# Binding an exposed strand and its acidic surroundings in a DUF7344 protein

An exposed β-strand offers backbone hydrogen bonds to almost any partner strand, so a selective binder must also match its side chains. In the target here, a DUF7344 domain-containing protein from Natrialbaceae, the N-terminal strand mixes hydrophobic residues with threonines and glutamates, and leads toward a helical surface bearing further acidic groups.

Target sequence: MTDSQTVTIEVETTYDRSPTDLFDAFSDKRRQHVLEYLSDYGIATLDELTTRVASREKKSSEEQQQQIAISLVHHHLPKLEETGIVSYDSDHKNIQLLADPAELAPYLALATDREFGTGGQ

Starting minibinder, 94 residues: SINDVDIYDARGNELAHIRVDWTNPRNPRVFVEPVRPPGEPMPDVTVESTRLPPRRAPGRPGSVTPRLRLTVRIRRPRRGPLTVRSRDARARVQ

The two are predicted to dock like this:
């Protein structure tokens, strides 16, 4: 009879965030709203971010807000977490800004300018 | 950047080699190679990875330290203590 054993190992690496990483983070309107909010407040619950995005998109129904929350949890927050811009604590549903707000400021300014193309490569 | 992690039985025989390839830090690749110890069948080794929050490096704005938790399950006929070794300084055993 075979036995099963479990071992837990942490691995890590370090790299410098590039301007391309930041441009990609800001290339989506929902992520722009999320990052704007976090630049002001440093931390947010998933509900707070969902409400902010829903307000900016003028969406008020529970179904629409649930769809926004799903996109944040399964797409946008993981994307921001990949580059270390935010940290998502799924147990407490809190999102913390890890990047310095000063690092984000130029990209927030560009993202709010309609001359800046969001459909870039 | 690559992490190499090895797992050994109590006699020092290798049971598994795990490689994490961070060439794309946004999508690290995890590879598992079971190793047959002398006189025993190939162990059954599976690995699940979970992304952990990045470690913030103090005093280095703009640096990112992504992390993975590897949950390694080893099934073999004879149970015993396991030893885990990292081949580089960036792997941690918990």
């Amino acid at each position: 009879m075979t036995d099963s054993q479990t071992v837990t190992i942490e691995v890590e690496t370090t790299y410098d965030r590039s301007p391309t990483d930041l441009f990609d983070a800001f290339s989506d309107k929902r992520r722009q709203h999320v990052l704007e909010y976090l630049s002001d407040y440093g931390i947010a619950t998933l509900d707070e971010l969902t409400t902010r995005v829903a307000s900016r998109e003028k969406k008020s129904s529970e179904e629409q807000q649930q769809q926004i929350a799903i996109s944040l949890v399964h797409h946008h927050l993981p994307k921001l977490e990949e580059t270390g811009i935010v940290s998502y604590d799924s147990d407490h549903k809190n999102i913390q800004l890890l990047a310095d707000p000063a690092e984000l400021a130029p990209y927030l300014a560009l993202a709010t300018d309609r001359e800046f193309g969001t459909g870039g490569q | 950047s690559i992490n190499d992690v090895d797992i050994y039985d109590a006699r020092g025989n290798e049971l598994a080699h795990i490689r994490v390839d961070w060439t794309n830090p946004r999508n690290p690749r995890v590879f598992v190679e079971p190793v047959r110890p002398p006189g025993e069948p190939m162990p059954d080794v599976t690995v699940e990875s979970t992304r952990l929050p990045p470690r913030r490096a103090p005093g280095r704005p703009g640096s990112v330290t992504p992390r993975l938790r590897l949950t390694v399950r080893i099934r073999r006929p004879r149970r015993g203590p396991l030893t885990v070794r990292s081949r580089d300084a960036r792997a941690r055993v918990q």

All structures and changes in binding were computed, and none was verified by experiment.

In the starting model, the binder strand from Val64 to Ile74 ran antiparallel to the target strand, pairing with target residues Tyr15 through Gln5. Binder loops around Arg26 and Pro54 reached the adjoining surface. Each trial mutated the reference, meaning the best design up to that point, and was compared with it. Below, residues belong to the binder unless assigned to the target.

## The paired strands and their flanking loops

In trial 1, Val64Trp and Arg69Tyr were predicted to improve binding. The indole kept valine's contacts with target Tyr15, Arg17 and Thr83, extended to target Glu82 and Gly84, and donated a hydrogen bond to the backbone of target Thr83. Tyr69 lay against target Thr8, as arginine had. Either aromatic ring may have helped, and both entered the reference.

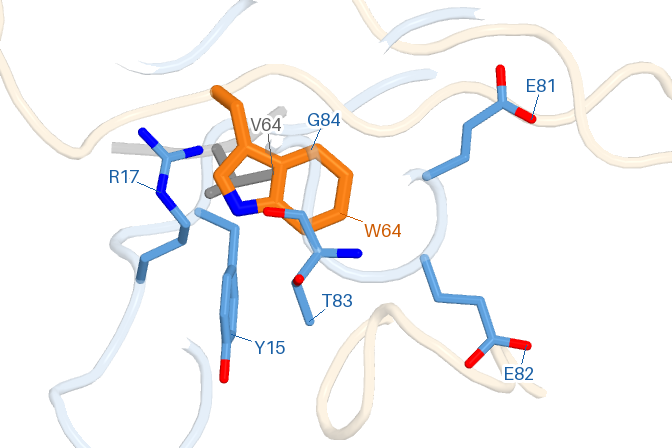
Val64Trp near target Tyr15, Arg17, Glu82 and Thr83, with the old side chain gray, the new one orange and target residues blue. Throughout, dashed lines are the polar contacts of just the one model drawn; a bond that most other predictions lack is treated as absent in the text.

Trial 2 combined Arg60Glu, Leu70Ile and Arg76Lys, and predicted binding was weaker. Position 60 lost its salt bridge to target Asp16. Ile70 maintained the backbone pairing but lacked leucine's packing against target Ile9 and Val11, perhaps because β-branching altered its reach. Lys76 exchanged a hydrogen bond to target Gln5 for a salt bridge to target Asp3. The binder also shifted, complicating the interpretation.

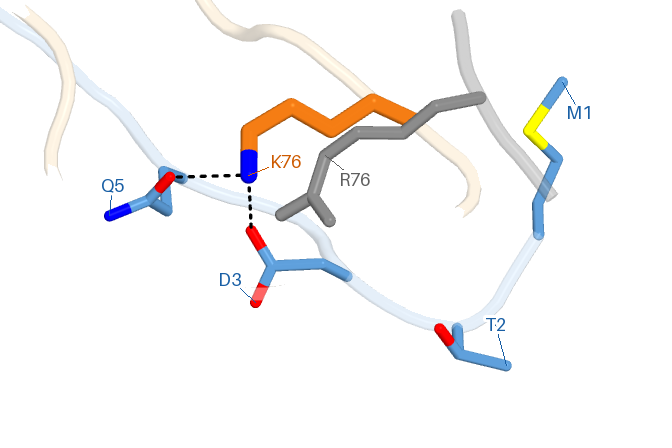
Arg76Lys beside target Met1, Thr2, Asp3 and Gln5.

Leu52Asp, Gly62Pro and Arg92Gln, in trial 3, were predicted to be severely damaging. No reliable bound arrangement emerged, leaving only the old contacts as clues. Leu52 had rested against target Glu10, which an aspartate might repel, and Arg92 had formed a salt bridge with it. Gly62 had bonded to the backbone of target Arg17, an arrangement that a rigid proline could disturb.

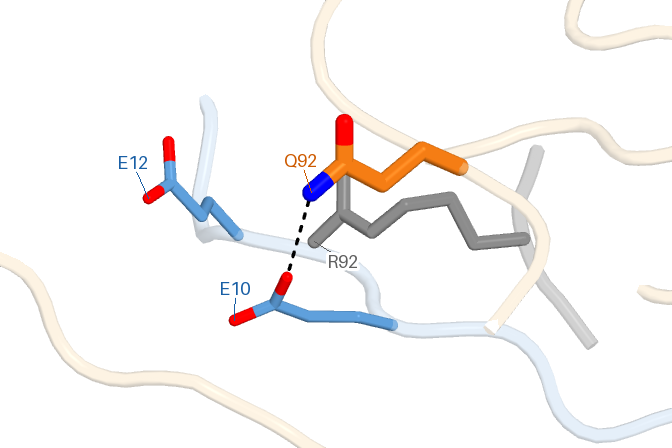
Arg92Gln with target Glu10 and Glu12.

Trial 4 introduced Arg67Tyr and Arg73Leu, which were predicted to diminish binding. Tyr67 packed against target Glu10 and Glu12 and hydrogen-bonded to the latter, but arginine's salt bridge to target Glu10 was gone. Position 73 only grazed the target before and after. Removing positive charge beside an acidic strand was therefore a plausible cause.

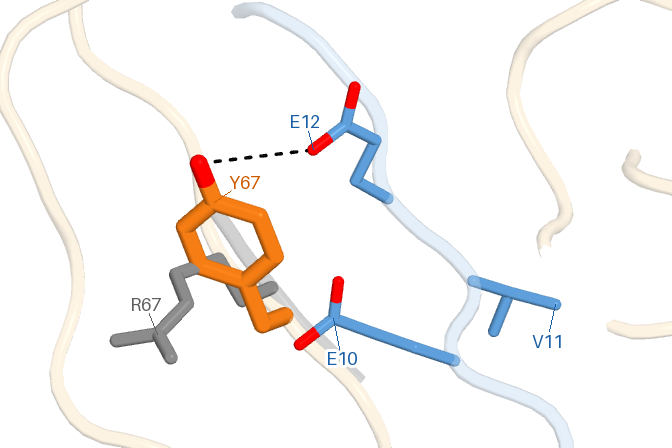
Arg67Tyr opposite target Glu10, Val11 and Glu12.

In trial 5, Ser63Ala and Arg92Lys were predicted to be tolerated, without a clear gain. Alanine could not make serine's hydrogen bond to target Asp16. Lys92 retained the backbone bond to target Glu10 but not the salt bridge. Neither lost interaction seemed essential, possibly because water competes well for such polar groups. The reference stayed as it was.

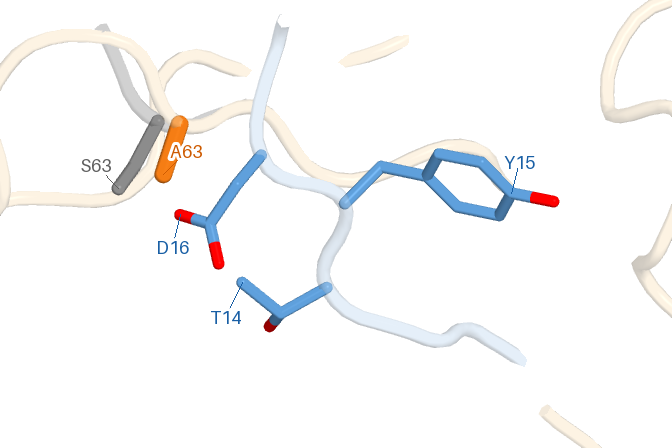
Ser63Ala near target Thr14, Tyr15 and Asp16.

## The loop facing target Glu81 and Leu98

The design in trial 6, carrying Pro54Phe, Arg56Trp and Pro66Lys, was predicted to bind worse. Pro54 had nestled against target Glu81, Gly84 and Leu98, whereas phenylalanine retained only the glutamate contact. Trp56 lost arginine's hydrogen bonds to the backbone of target Leu97 and Leu98. Lys66 stayed paired with target Thr13 but gave up proline's packing there and on target Tyr15. Any of these losses could have contributed.

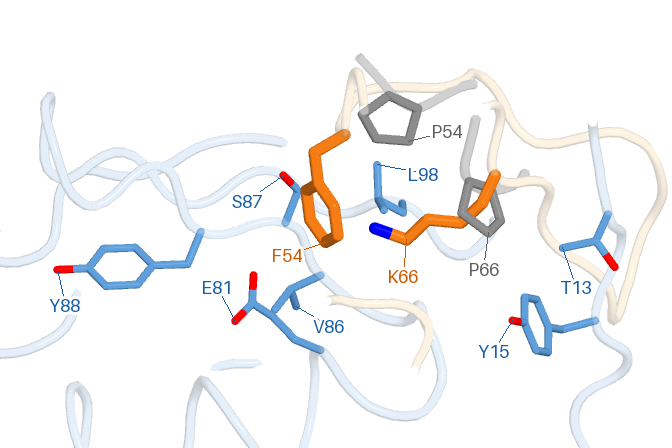
Pro54Phe and Pro66Lys with target Thr13, Tyr15, Glu81 and Leu98, the old binder superimposed on the new pose.

Trial 7 paired Arg51Phe with Pro54Glu and was predicted to impair binding. Phe51, replacing a largely unengaged arginine, reached target Leu98. Glu54 bonded to target Tyr15, Arg17 and the Leu98 backbone, but lay close to the negative charge of target Glu103. Trp64 meanwhile lost its hydrogen bond to target Thr83. Repulsion and disturbed packing may have outweighed the new polar contacts.

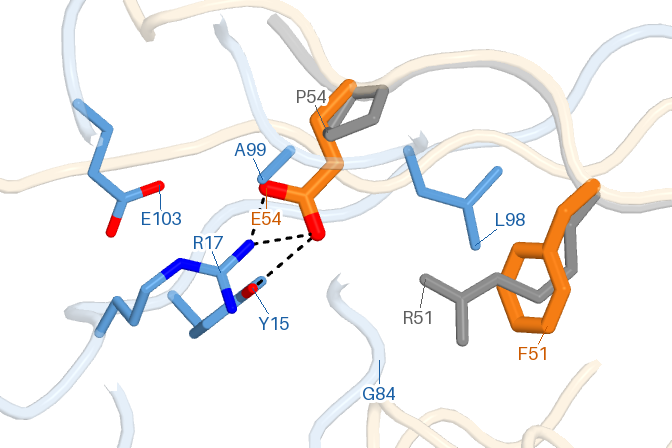
Pro54Glu and Arg51Phe with target Tyr15, Arg17, Leu98 and Glu103, the old binder superimposed on the new pose.

With Arg51Lys, Leu52Ile and Pro54Glu in trial 8, predicted binding was again weaker. Lys51 made no lasting contact, and Ile52 preserved the packing against target Glu10. Glu54 still touched target Leu98 but now approached target Glu81. In both backgrounds, then, this glutamate had met a like charge, suggesting that a compact, neutral proline suited the patch better.

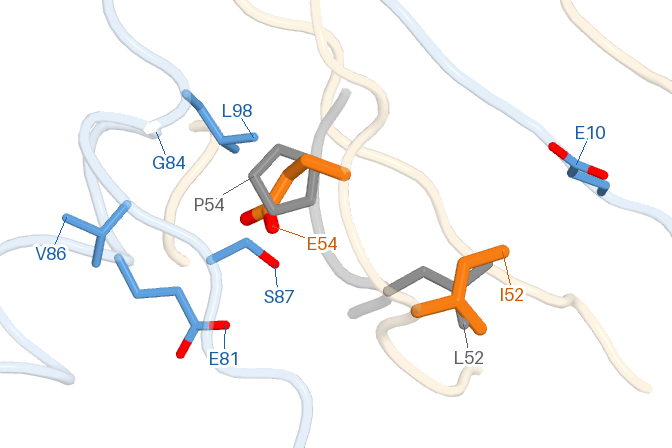
Pro54Glu and Leu52Ile near target Glu10, Glu81, Gly84 and Leu98.

## Along the strand toward the target's N-terminus

Trial 9 made the mutations Leu68Phe, Ile74Val and Arg79Ile, leaving predicted binding essentially unchanged. Positions 68 and 74 kept their backbone bonds to target Val11 and Gln5, although Phe68 lost leucine's side-chain packing. Ile79 touched target Gln5 as well as Asp3. New packing around target Val7 may have offset the hydrogen bonds that Arg76 and Gly80 lost to target Gln5. The mutations were not retained.

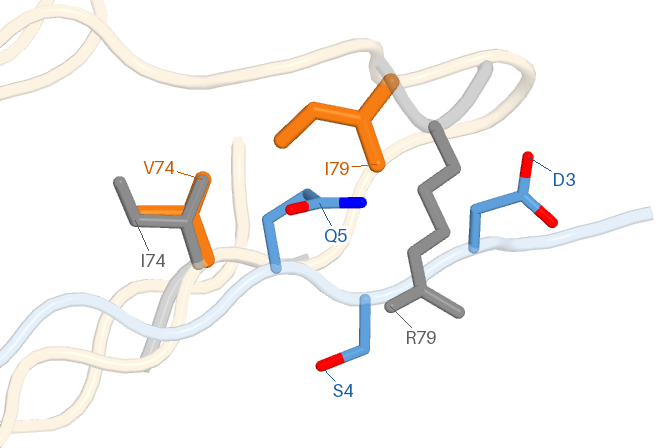
Arg79Ile and Ile74Val beside target Asp3, Ser4 and Gln5.

Tyr69Phe, Arg79Glu and Arg92His, in trial 10, were predicted to be roughly neutral and were also left behind. Phe69 covered target Thr8 as tyrosine had, suggesting that the hydroxyl was dispensable. Glu79 largely lost contact with target Asp3. His92 kept only the backbone bond to target Glu10, further evidence that the salt bridge from this position mattered little.

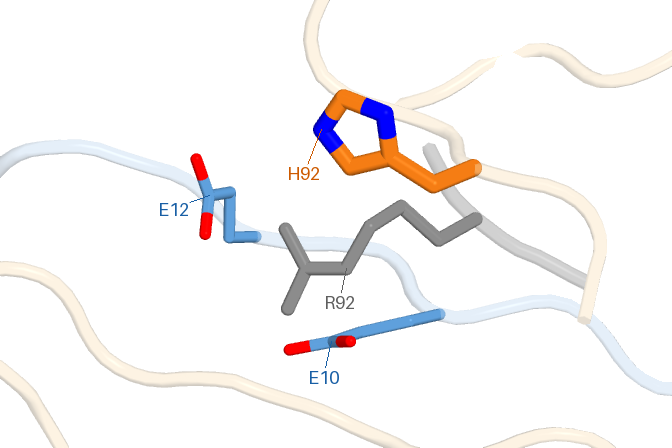
Arg92His beside target Glu10 and Glu12.

## The surface around target Tyr15 and the adjoining strand

In trial 11, Arg26Gln, Pro66Lys and Arg76Tyr were predicted to boost binding, and this design became the reference. Gln26 replaced a salt bridge to target Glu82 with a hydrogen bond and removed a positive charge near target Lys79. Lys66 remained paired with target Thr13 and, unlike in trial 6, preserved packing against target Tyr15. Tyr76 lost arginine's bonds to target Asp3 and Gln5. Relief of repulsion may have helped, but the contacts did not clearly explain the gain.

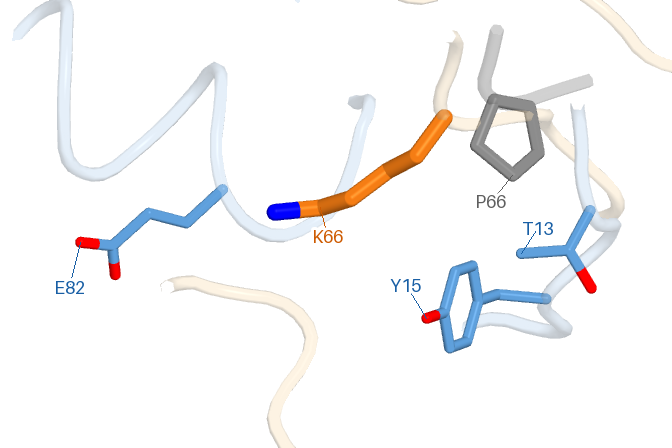
Pro66Lys near target Thr13, Tyr15 and Glu82.

Trial 12 brought Trp64Val, Lys66Leu and Tyr76Arg, and predicted binding was stronger. Val64 covered less surface than tryptophan but still met target Tyr15 and Gly84. Leu66 made the same contacts as lysine, plausibly offering the ring of target Tyr15 a better partner by carrying no charge. Arg76 recovered its hydrogen bond to target Gln5. All three were carried forward, with their separate contributions unresolved.

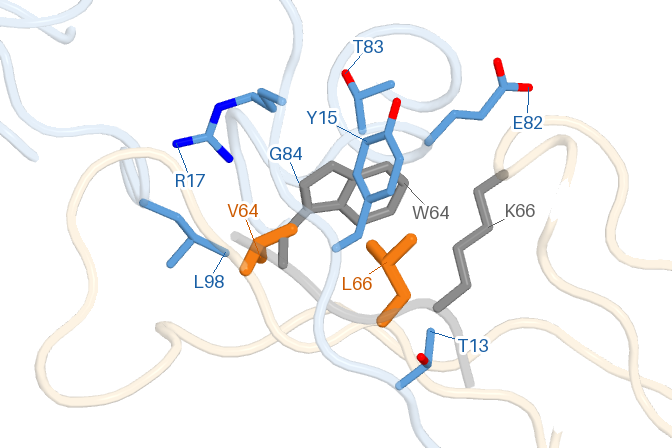
Trp64Val and Lys66Leu among target Thr13, Tyr15, Thr83 and Gly84.

Trp22Glu, Val64Asn and Leu68Ile, in trial 13, were predicted to impair binding greatly. Asn64 hydrogen-bonded to target Glu103 but abandoned valine's packing against target Tyr15 and Gly84. Glu22 added a hydrogen bond to target Thr13, while Ser1 and Asn3 lost theirs to the target strand. Ile68 stayed paired with target Val11. The new polar bonds apparently made poor substitutes for nonpolar surface, and another acid may have been unwelcome on this acidic target.

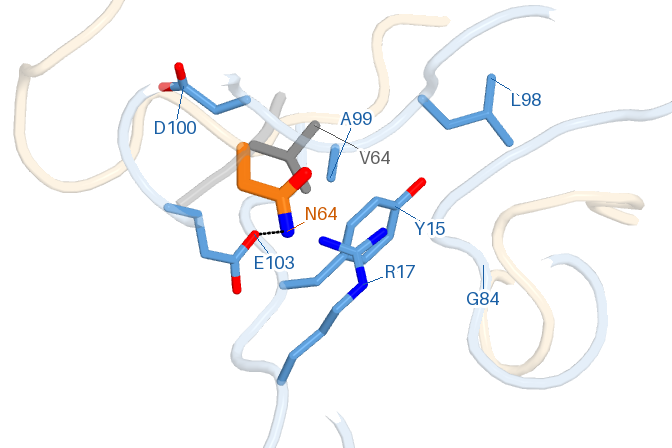
Val64Asn near target Tyr15, Gly84, Leu98 and Glu103.

Trial 14 combined Arg67Glu, Leu68Phe and Leu70Ala, giving a design predicted to bind far worse. The salt bridge from position 67 to target Glu10 became a meeting of like charges. Ala70 still touched target Ile9 but no longer reached target Val11, against which Phe68 now packed. Because Leu68Phe had been tolerated in trial 9, the charge reversal and the shortened side chain were the likelier causes.

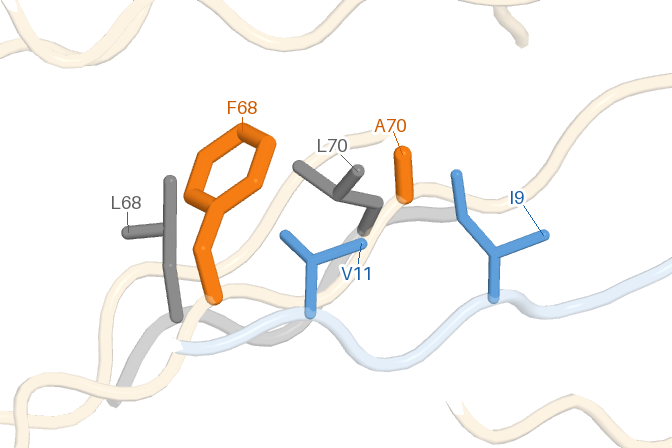
Leu70Ala and Leu68Phe opposite target Ile9 and Val11.

In trial 15, Ser1Tyr, Ala57Asn and Val64Trp were predicted to diminish binding sharply. Tyr1 lost serine's hydrogen bond to target Thr13, while position 57 remained marginal. Trp64 packed against target Asp100 instead of target Tyr15 and Gly84, and Pro54 lost contact with target Glu81 and Gly84. The same tryptophan had been part of the gain in trial 1, so its fit may have depended on neighbors such as residue 66, then proline and now leucine.

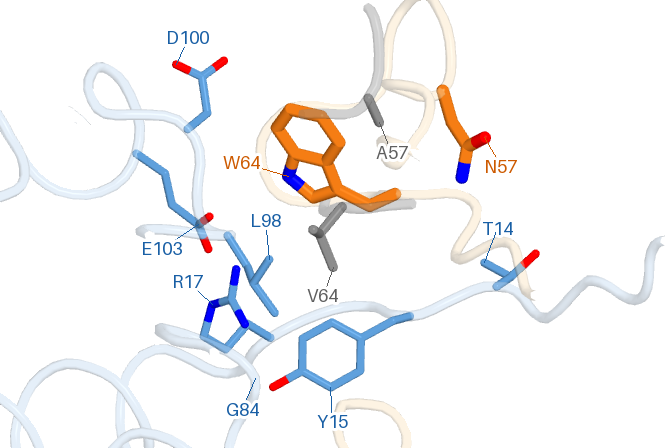
Val64Trp and Ala57Asn with target Thr14, Tyr15, Gly84 and Asp100.

Leu66Met, Tyr69Arg and Val72Ile, in trial 16, were predicted to be damaging. Met66 and Arg69 retained their predecessors' packing against target Tyr15 and Thr8, respectively. Ile72 gained contact with target Ile9 as Val84 lost it, and Arg55 lost a salt bridge to target Glu10. These changes offered no clear explanation, although the result agreed with trials 1 and 10 in suggesting an aromatic preference at position 69.

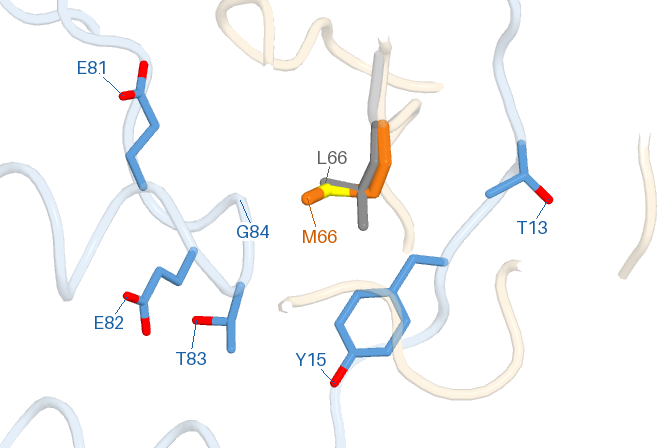
Leu66Met near target Thr13, Tyr15, Glu82 and Thr83.

## The acidic helices and the loop at target Asp16

Trial 17 introduced Tyr8Phe, Gln26Arg and Ser63Tyr, which were predicted to be advantageous and were kept. Where glutamine had only rested against target Glu82, Arg26 formed salt bridges with target Asp21, Asp24 and Glu82. The arginine removed in trial 11 had instead sat near target Lys79, so placement may have determined the value of this charge. Tyr63 traded a hydrogen bond to target Asp16 for packing against target Thr14 and Asp16, and may also have contributed. Position 8 made no persistent contact in either form.

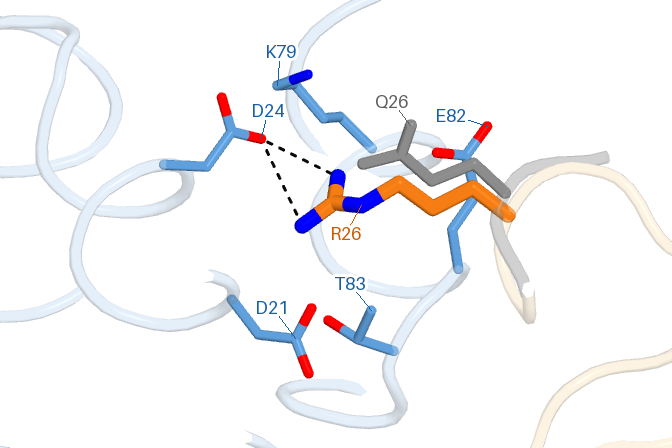
Gln26Arg among target Asp21, Asp24, Lys79, Glu82 and Thr83.

## The interface as a whole

The design from trial 17 was the best overall and was predicted to bind far better than the starting design, with a confidently modelled interface. Positions 26, 64 and 76 had reverted, leaving Tyr8Phe, Ser63Tyr, Pro66Leu and Arg69Tyr as the net mutations.

Final sequence: SINDVDIFDARGNELAHIRVDWTNPRNPRVFVEPVRPPGEPMPDVTVESTRLPPRRAPGRPGYVTLRLYLTVRIRRPRRGPLTVRSRDARARVQ

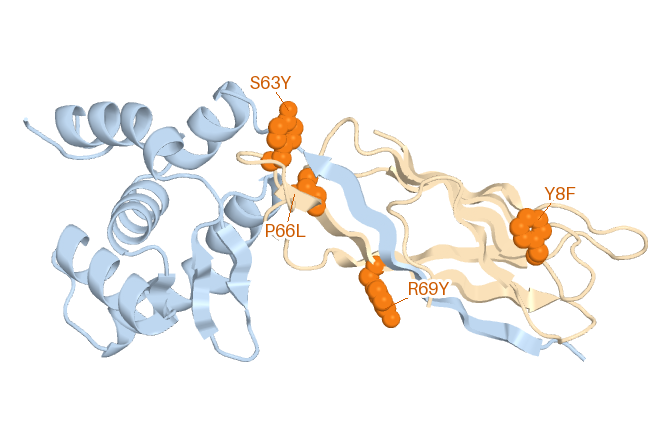
The final complex, with the target pale blue, the binder pale orange and side chains that differ from the start as orange spheres.

Because every trial changed several residues, preferences at single positions remained inferences. The predictions favored a paired strand from binder position 64 to 74, with nonpolar side chains matched to their neighbors: Val64 and Leu66 against target Tyr15, Leu70 across target Ile9 and Val11, and an aromatic ring at 69 over target Thr8. Around that strand, they favored Pro54 against target Gly84 and Leu98, Tyr63 beside target Thr14, Arg67 opposite target Glu10, and Arg26 where it could reach the acidic helices. Positions 79 and 92 accepted more varied side chains.

The predictions disfavored designs with acidic residues at 22, 52, 54, 60 or 67, proline at 62, asparagine at 64, or a shortened or β-branched residue at 70. Backbone pairing persisted even in designs predicted to bind far worse, so the favored binder combined it with close nonpolar packing and well-placed positive charge.